The target was a PRC-barrel domain protein from Halobacteria, whose residues carry no prefix: MTTVLASTLSDTPVLGSDGTEIGTVHNVTMDVETGHLAHLLVSPATERSYGFARTEDGQLRVPAGRMVDVGDYVVIDRSVE

The starting antibody Fv, with heavy (H:) and light (L:) chains each numbered sequentially, was: VH: QVQLVQSGAEVKKPGASVKVSCKASGYTSTYLFINWVRQATGQGLEWMGWIFLNLPYTGYAQKFQGRVTMTRNTSISTAYMELSSLRSEDTAVYYCARADFKLGFEALAYWGQGTTVTVSS VL: QSVLTQPPSVSAAPGQKVTISCSGSSSNIGGGKVSWYQQLPGTAPKLLIYDNNKRPSGIPDRFSGSKSGTSATLGITGLQTGDEADYYCGTLDDSEPGARVFGGGTKLTVL

Predicted complex (target, then binder):
């Protein structure tokens, strides 16, 4: 079982599974009733949407279920069209 | 010192297949992201696809879909590109190239020496 | 036919300046980051510029890059005979996940 400190995610670069650099983690959201992560909030590298909705602050809202690995990058699954 | 060392030159007949290897060495990040790019004599660079060595993802250029297969052996830090149903127009130098996480994953920071594949009857 | 358009050749005398253009579209240069590659005769390409205008370690500051809209430009000042090479721009293209596109290349001749 692999766990990471949530503070370690902040400012971690975000890589798409297609080798696209998407941005950097700004923050995460959590379902307060379950404790599950809901979304990564990602400061985008460019003005592209990368297929994700934006918050009012301009952050990409990436569903937490897209996360596939955490290391030098947070890797998110973009293999689905 | 990051290095990409490719397998040697190949001579093939039309209809055959070729498999080129690319071994990465030197200090590297957790994510080895290898792109394959070819160049026919006197021509430009043509992207063929990418593979992660340590994640289960690949992507192929539409032009090569169905003829290209990219595989890996992570224990020896080696990527492979296999191109089947070879034609004379597949004669080219085949390069592997990788990103550096400090320069981002969009630029190809390191290139192998190239593998010449000649397809002739 | 390359997706990104570059002039086929440029030339100038030693010590002078040249620019090499790279034209694309909103699906590639307009939304992405541009890299430039130098290919000396008989060698593999070498990364010259990344992230539109940044130089990797070891690339002299007489090489510069810029991007505006759907176009990018490589600038080379203080030309030397050793700069004779083919130069390629490259970027991601939104047509396919992770697809990379290159310009057709520009041959630089130093006269």

Nothing was measured in the laboratory; all structures and binding effects were computed predictions.

The first variant combined H:Phe52→Trp and H:Glu106→Gly. The phenylalanine had rested against the target's Leu15, Ser17 and Gly19, while the glutamate had grazed Glu21. The modelled interaction got stronger, and this became the parent sequence. The tryptophan hydrogen-bonded to the Ser17 backbone, and removing an acid near Glu21 may have eased repulsion, though neither change was tested alone.

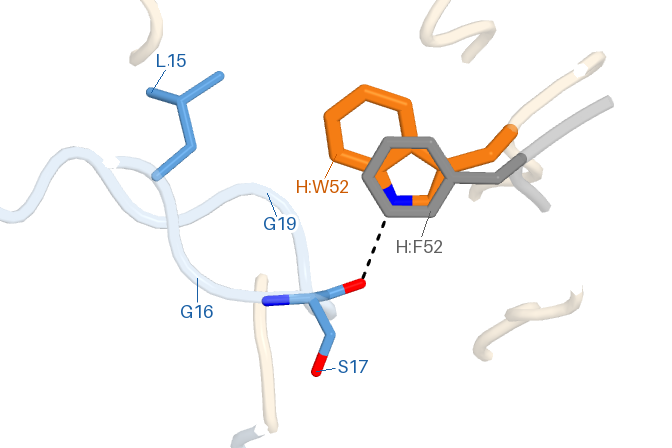
H:Phe52→Trp near Leu15, Ser17 and Gly19, with the old side chain gray, the new orange and target residues blue. Throughout, dashed lines are the polar contacts of just the one model drawn; the discussion ignores those that don't recur across predictions.

Next came H:Tyr31→Glu and L:Gly32→Leu. The tyrosine had lain along Asp69, Gly71, Asp72, Tyr73 and Val75; the glycine had skimmed Thr46 and Arg48. Predicted binding hardly moved, so the parent sequence stayed. The glutamate found backbone hydrogen bonds and the leucine packed against Thr46 and Arg48, but placing negative charge beside Asp69 perhaps offset those gains.

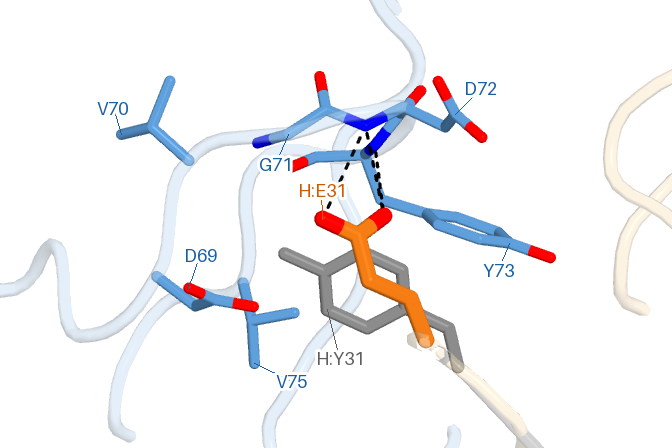
H:Tyr31→Glu beside Asp69, Gly71 and Tyr73.

H:Phe105→Arg and L:Asp94→His replaced a ring touching Leu15, Gly19 and Glu21 and an acid paired with Arg48. Together they were expected to hurt. The arginine formed a salt bridge with Glu21 and the histidine hydrogen-bonded to Arg48, apparently too little to repay the lost contacts.

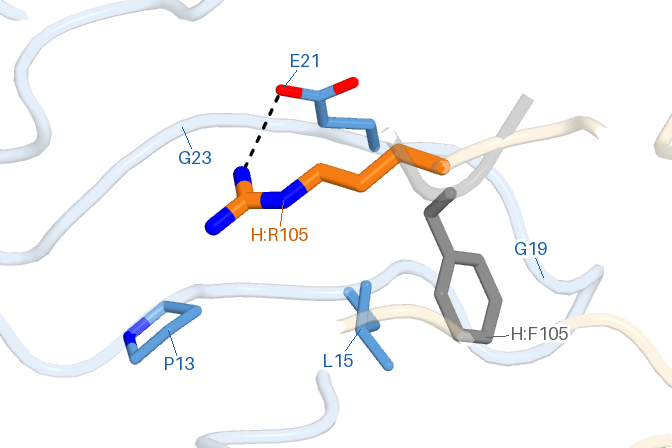
H:Phe105→Arg near Leu15, Gly19 and Glu21.

With H:Phe33→Gln and L:Lys33→Pro, the changes fell on a ring covering Asp18 and Gly19 and a lysine that paired with Glu21 and touched Thr46. The modelled interaction became much weaker. The glutamine bonded to the Asp18 backbone, while the proline made no lasting contact. Losing ring packing and a salt bridge together may have been responsible.

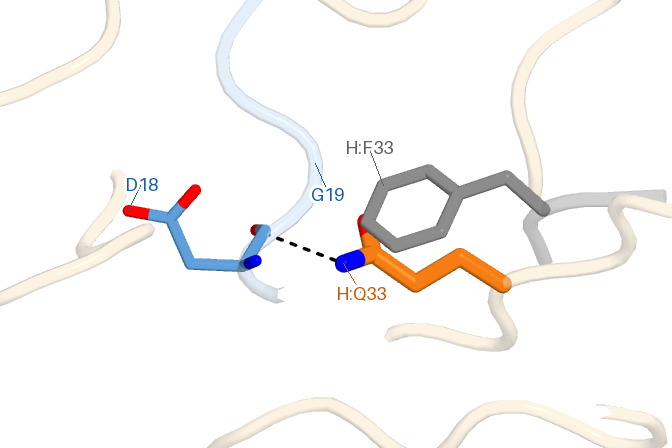
H:Phe33→Gln beside Asp18 and Gly19.

H:Asp100→Gln, at a position without stable target contact, accompanied L:Asp51→His, where the acid had sat near Glu21. This pair was expected to hurt. The glutamine stayed unengaged and the histidine hydrogen-bonded to Glu21, but L:Lys33 lost its salt bridge there, possibly a poor exchange.

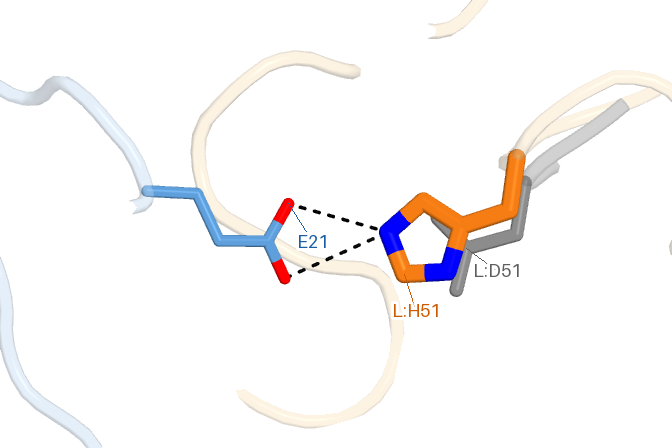
L:Asp51→His next to Glu21.

The following variant carried H:Phe101→Ile and L:Lys33→Phe. The old ring had contacted Leu15 and Tyr73, and the lysine Glu21 and Thr46. The modelled interaction was about as strong as before, and the parent sequence was retained. The isoleucine met Pro13, Glu21 and Tyr73, and the new phenylalanine Ala45 and Thr46, suggesting an even trade.

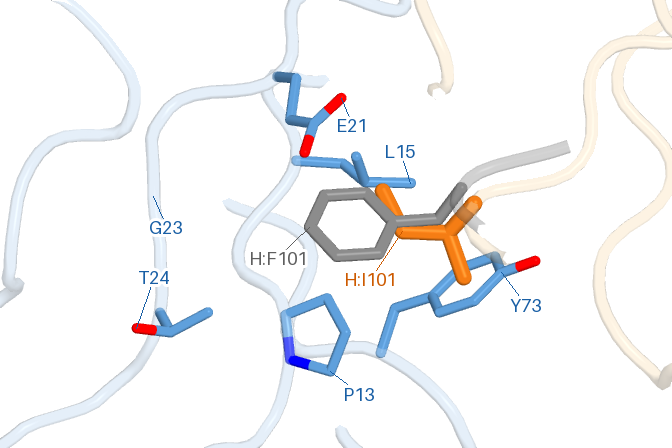
H:Phe101→Ile among Pro13, Leu15, Glu21 and Tyr73.

H:Phe33→Ile and H:Trp52→Ile exchanged two aromatics, one lying on Asp18 and Gly19, the other bonded to the Ser17 backbone. They were expected to hurt badly. The binder shifted, with H:Ile33 against Leu15 and Tyr73 and H:Ile52 scarcely reaching Leu15. The smaller, branched side chains probably could not stand in for flat rings along this loop.

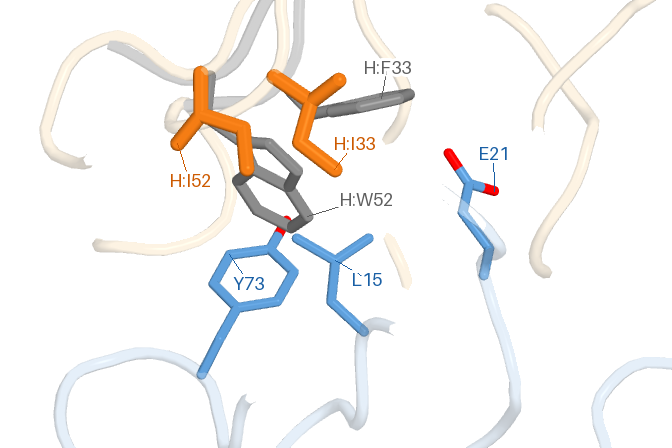
H:Phe33→Ile and H:Trp52→Ile near Leu15 and Tyr73, with the old binder overlaid on the new pose.

H:Trp52→Leu revisited that Ser17 contact, alongside H:Phe105→His at the ring touching Leu15, Gly19 and Glu21. A weaker modelled interaction resulted. The histidine packed against Leu15, Thr20 and Glu21 and bonded to the Gly19 backbone, but the leucine only brushed Ser17. Reduced hydrophobic bulk at either position could have been the cause.

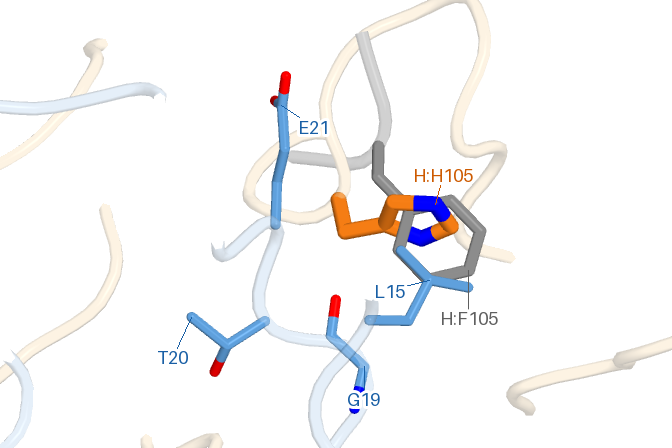
H:Phe105→His beside Leu15, Gly19, Thr20 and Glu21.

Then came H:Trp50→Lys and L:Gly31→Gln. The tryptophan had covered Ser17 and Asp18, and the glycine backbone had bonded to Arg48. The combination was expected to hurt severely. The binder could not be placed reliably, leaving no contacts to explain why.

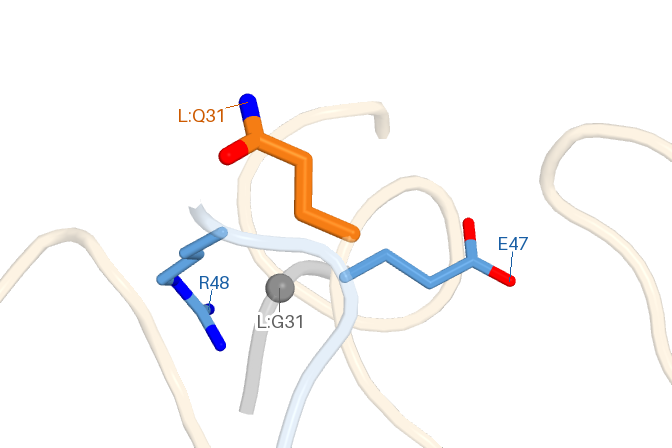
L:Gly31→Gln near Glu47 and Arg48.

L:Lys33→Val and L:Asp94→Leu put hydrophobic residues in place of the salt-bridge partners of Glu21 and Arg48, respectively. These changes were expected to help, and both entered the parent sequence. The valine just reached Ala45, while the leucine lay against Thr46 and Arg48 and bonded to the latter through its own backbone. Threonine's methyl group and arginine's carbon stem plausibly suited a nonpolar neighbour, although contacts also rearranged across the heavy chain.

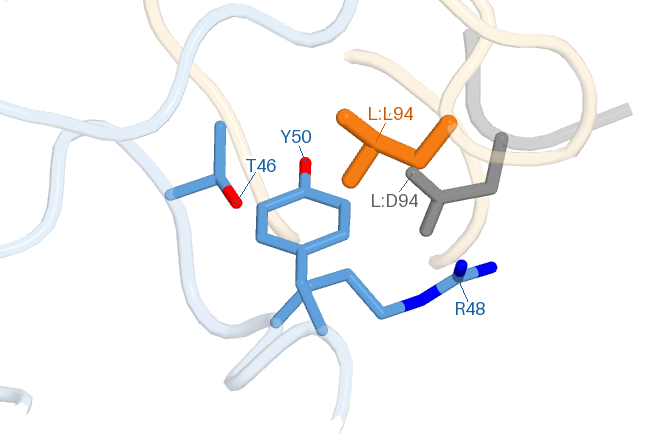
L:Asp94→Leu near Thr46 and Arg48, with the old binder overlaid on the new pose.

The next pair was H:Tyr31→Trp and L:Val33→Pro. The tyrosine had hydrogen-bonded to Asp69 and the Val70 backbone, whereas the valine had hardly met Ala45. The modelled interaction strengthened, making this the parent sequence. The tryptophan spread across every residue from Asp69 to Tyr73, and the proline only grazed Ala45 and Thr46. Broader ring packing was a likely contributor, though proline might also have stiffened its loop.

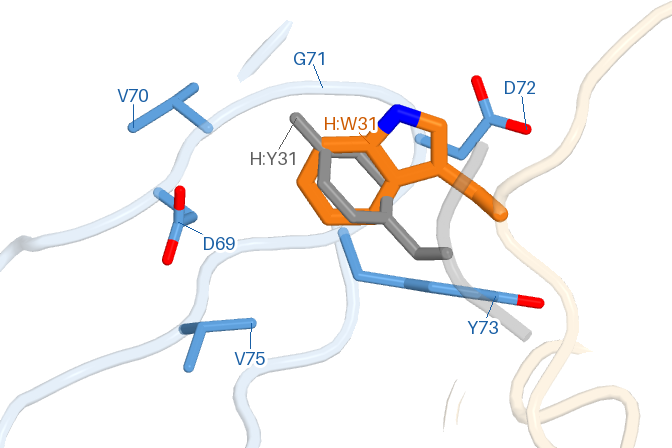
H:Tyr31→Trp along Asp69 through Tyr73.

H:Trp31→Lys and H:Phe101→Ile altered that tryptophan and a ring now touching Pro13, Leu15, Glu21 and Tyr73. In the model, the interaction weakened. The lysine formed a salt bridge with Asp69 but covered less surface, and the isoleucine missed Glu21. Coverage seemed to matter more here than charge pairing.

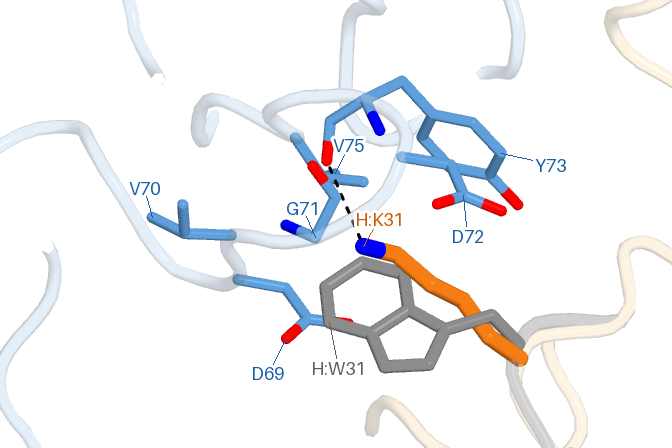
H:Trp31→Lys near Asp69 and Tyr73, with the old binder overlaid on the new pose.

In another variant, H:Trp31→Tyr, on the Asp69 to Tyr73 stretch, joined H:Phe105→Pro, where the ring now contacted Pro13, Glu21, Gly23 and Ala45. This was expected to hurt greatly. The tyrosine hydrogen-bonded to Asp69 but packed only there and on Tyr73, while the proline kept just Glu21 and Ala45. Thinner packing at both sites probably contributed.

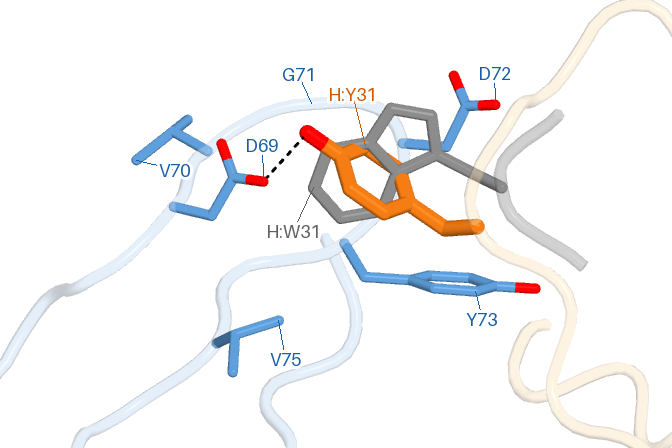
H:Trp31→Tyr beside Asp69, Gly71 and Tyr73.

H:Trp31→Tyr was also paired with L:Leu94→Asp, restoring the original residues opposite the Asp69 stretch and Arg48, where tryptophan and leucine had packed. The modelled interaction got weaker. The Asp69 hydrogen bond and Arg48 salt bridge returned, but seemingly counted for less than the packing they displaced.

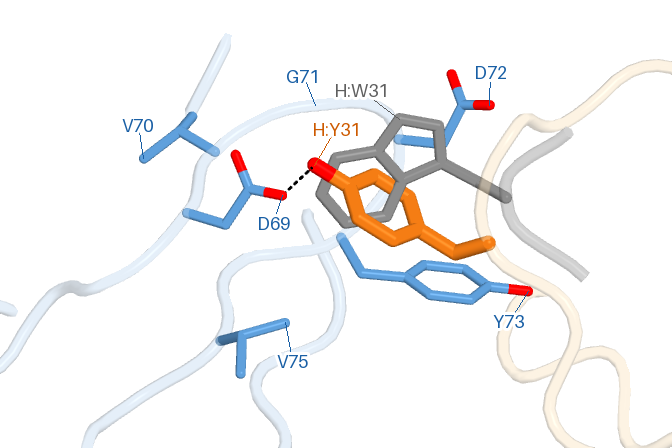
H:Trp31→Tyr facing Asp69 through Tyr73.

H:Ile34→Phe changed a residue with no persistent target contact, and H:Phe105→Pro the ring spanning Pro13, Glu21, Gly23 and Ala45. The result was a far weaker modelled interaction. The new phenylalanine did not engage the target, the proline again missed Pro13 and Gly23, and H:Trp31 lost much of its packing. Proline looked a poor fit, though added bulk at H:34 might have disturbed the neighbouring loop.

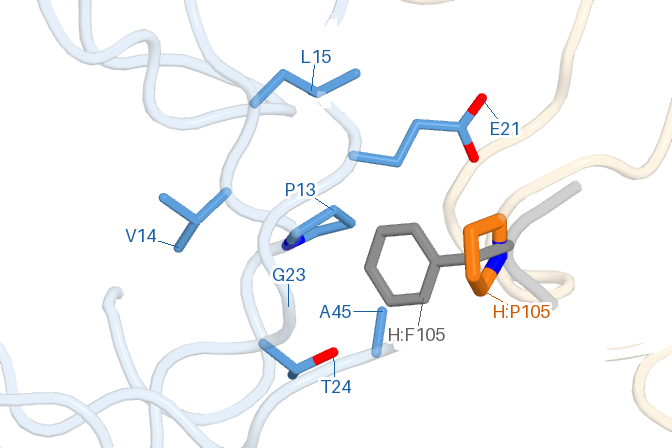
H:Phe105→Pro among Pro13, Glu21, Gly23 and Ala45.

L:Pro97→Asn and L:Arg100→Asn replaced a proline resting on Asp18 and an arginine salt-bridged to Glu21. They were expected to hurt considerably. L:Asn97 still touched Asp18, but the bridge vanished, the binder moved, and H:Trp31 lost Val70, Gly71 and Asp72. The arginine's charge, the proline's rigidity or both may have held the pose.

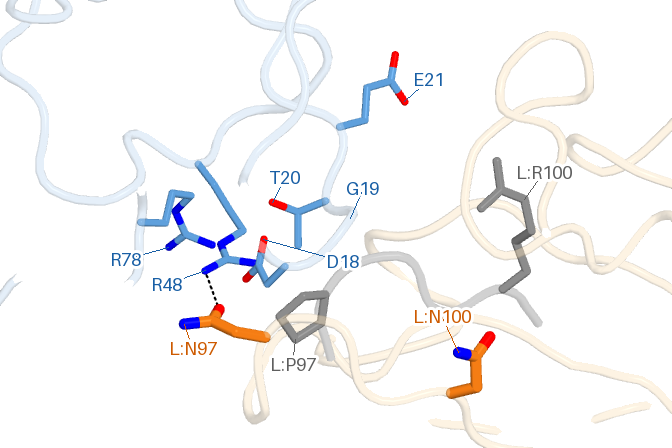
L:Pro97→Asn and L:Arg100→Asn near Asp18 and Glu21.

H:Phe105→Asn came with L:Gly30→Tyr. The ring had bridged Pro13, Glu21, Gly23 and Ala45, and the glycine had lightly touched Glu47. The modelled interaction lost strength. The asparagine hydrogen-bonded to Glu21 and kept Ala45, while the tyrosine stayed marginal. Uncovering Pro13 and Gly23 was the likelier cost.

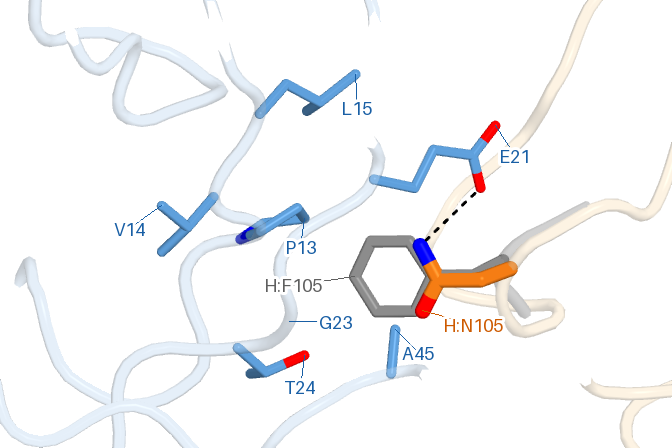
H:Phe105→Asn among Pro13, Glu21, Gly23 and Ala45.

H:Trp31→Tyr and L:Pro33→Tyr changed the ring covering Asp69 through Tyr73 and the proline skimming Ala45 and Thr46. This variant was expected to hurt. H:Tyr31 bonded to Asp69 but covered less, and L:Tyr33 scarcely reached Ala45, again suggesting that the broader ring was useful.

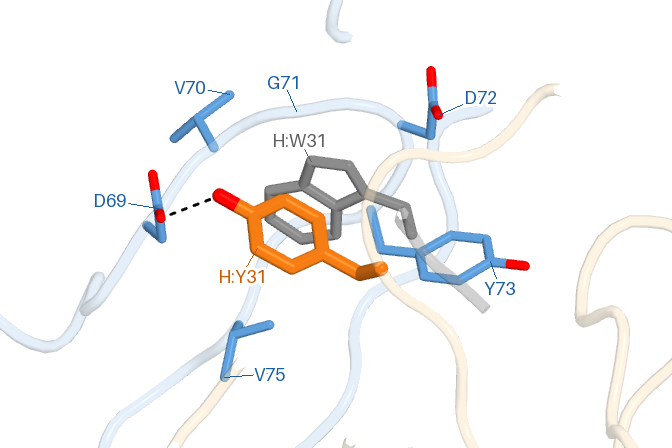
H:Trp31→Tyr near Asp69, Val70 and Tyr73.

The best design overall therefore carried H:Tyr31→Trp, H:Phe52→Trp, H:Glu106→Gly, L:Lys33→Pro and L:Asp94→Leu. Its modelled interaction was far stronger than the starting design's, with a confidently predicted interface. Its sequence was: VH: QVQLVQSGAEVKKPGASVKVSCKASGYTSTWLFINWVRQATGQGLEWMGWIWLNLPYTGYAQKFQGRVTMTRNTSISTAYMELSSLRSEDTAVYYCARADFKLGFGALAYWGQGTTVTVSS VL: QSVLTQPPSVSAAPGQKVTISCSGSSSNIGGGPVSWYQQLPGTAPKLLIYDNNKRPSGIPDRFSGSKSGTSATLGITGLQTGDEADYYCGTLDLSEPGARVFGGGTKLTVL

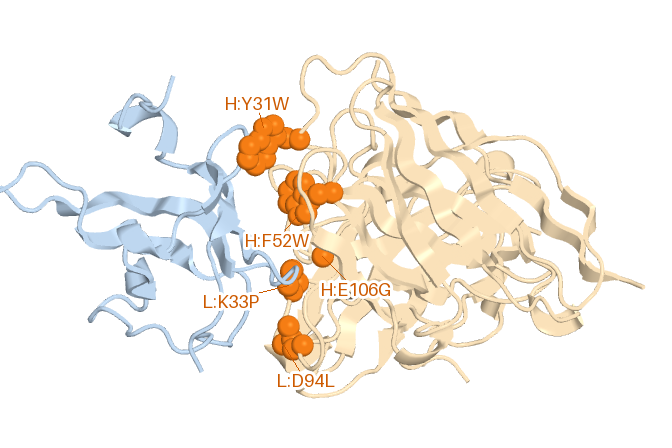
The final complex, with the target pale blue, the binder pale orange and side chains differing from the start as orange spheres.

So what did this target want? Because changes came in pairs, individual roles remained inferences, but the predictions favored broad aromatic packing despite the acidic surface. That meant tryptophan at H:31 across Asp69 to Tyr73, at H:50 over Asp18 and Gly19, and at H:52 against Leu15 and Tyr73, with phenylalanines at H:101 and H:105 around Pro13 and Glu21. They also favored leucine at L:94 against Thr46 and Arg48, proline at L:97 on Asp18, and, facing Glu21, glycine at H:106 and arginine at L:100. They argued against shrinking the rings at H:33 and H:52, putting proline or polar residues at H:105, and giving up broad packing merely to gain a hydrogen bond or salt bridge.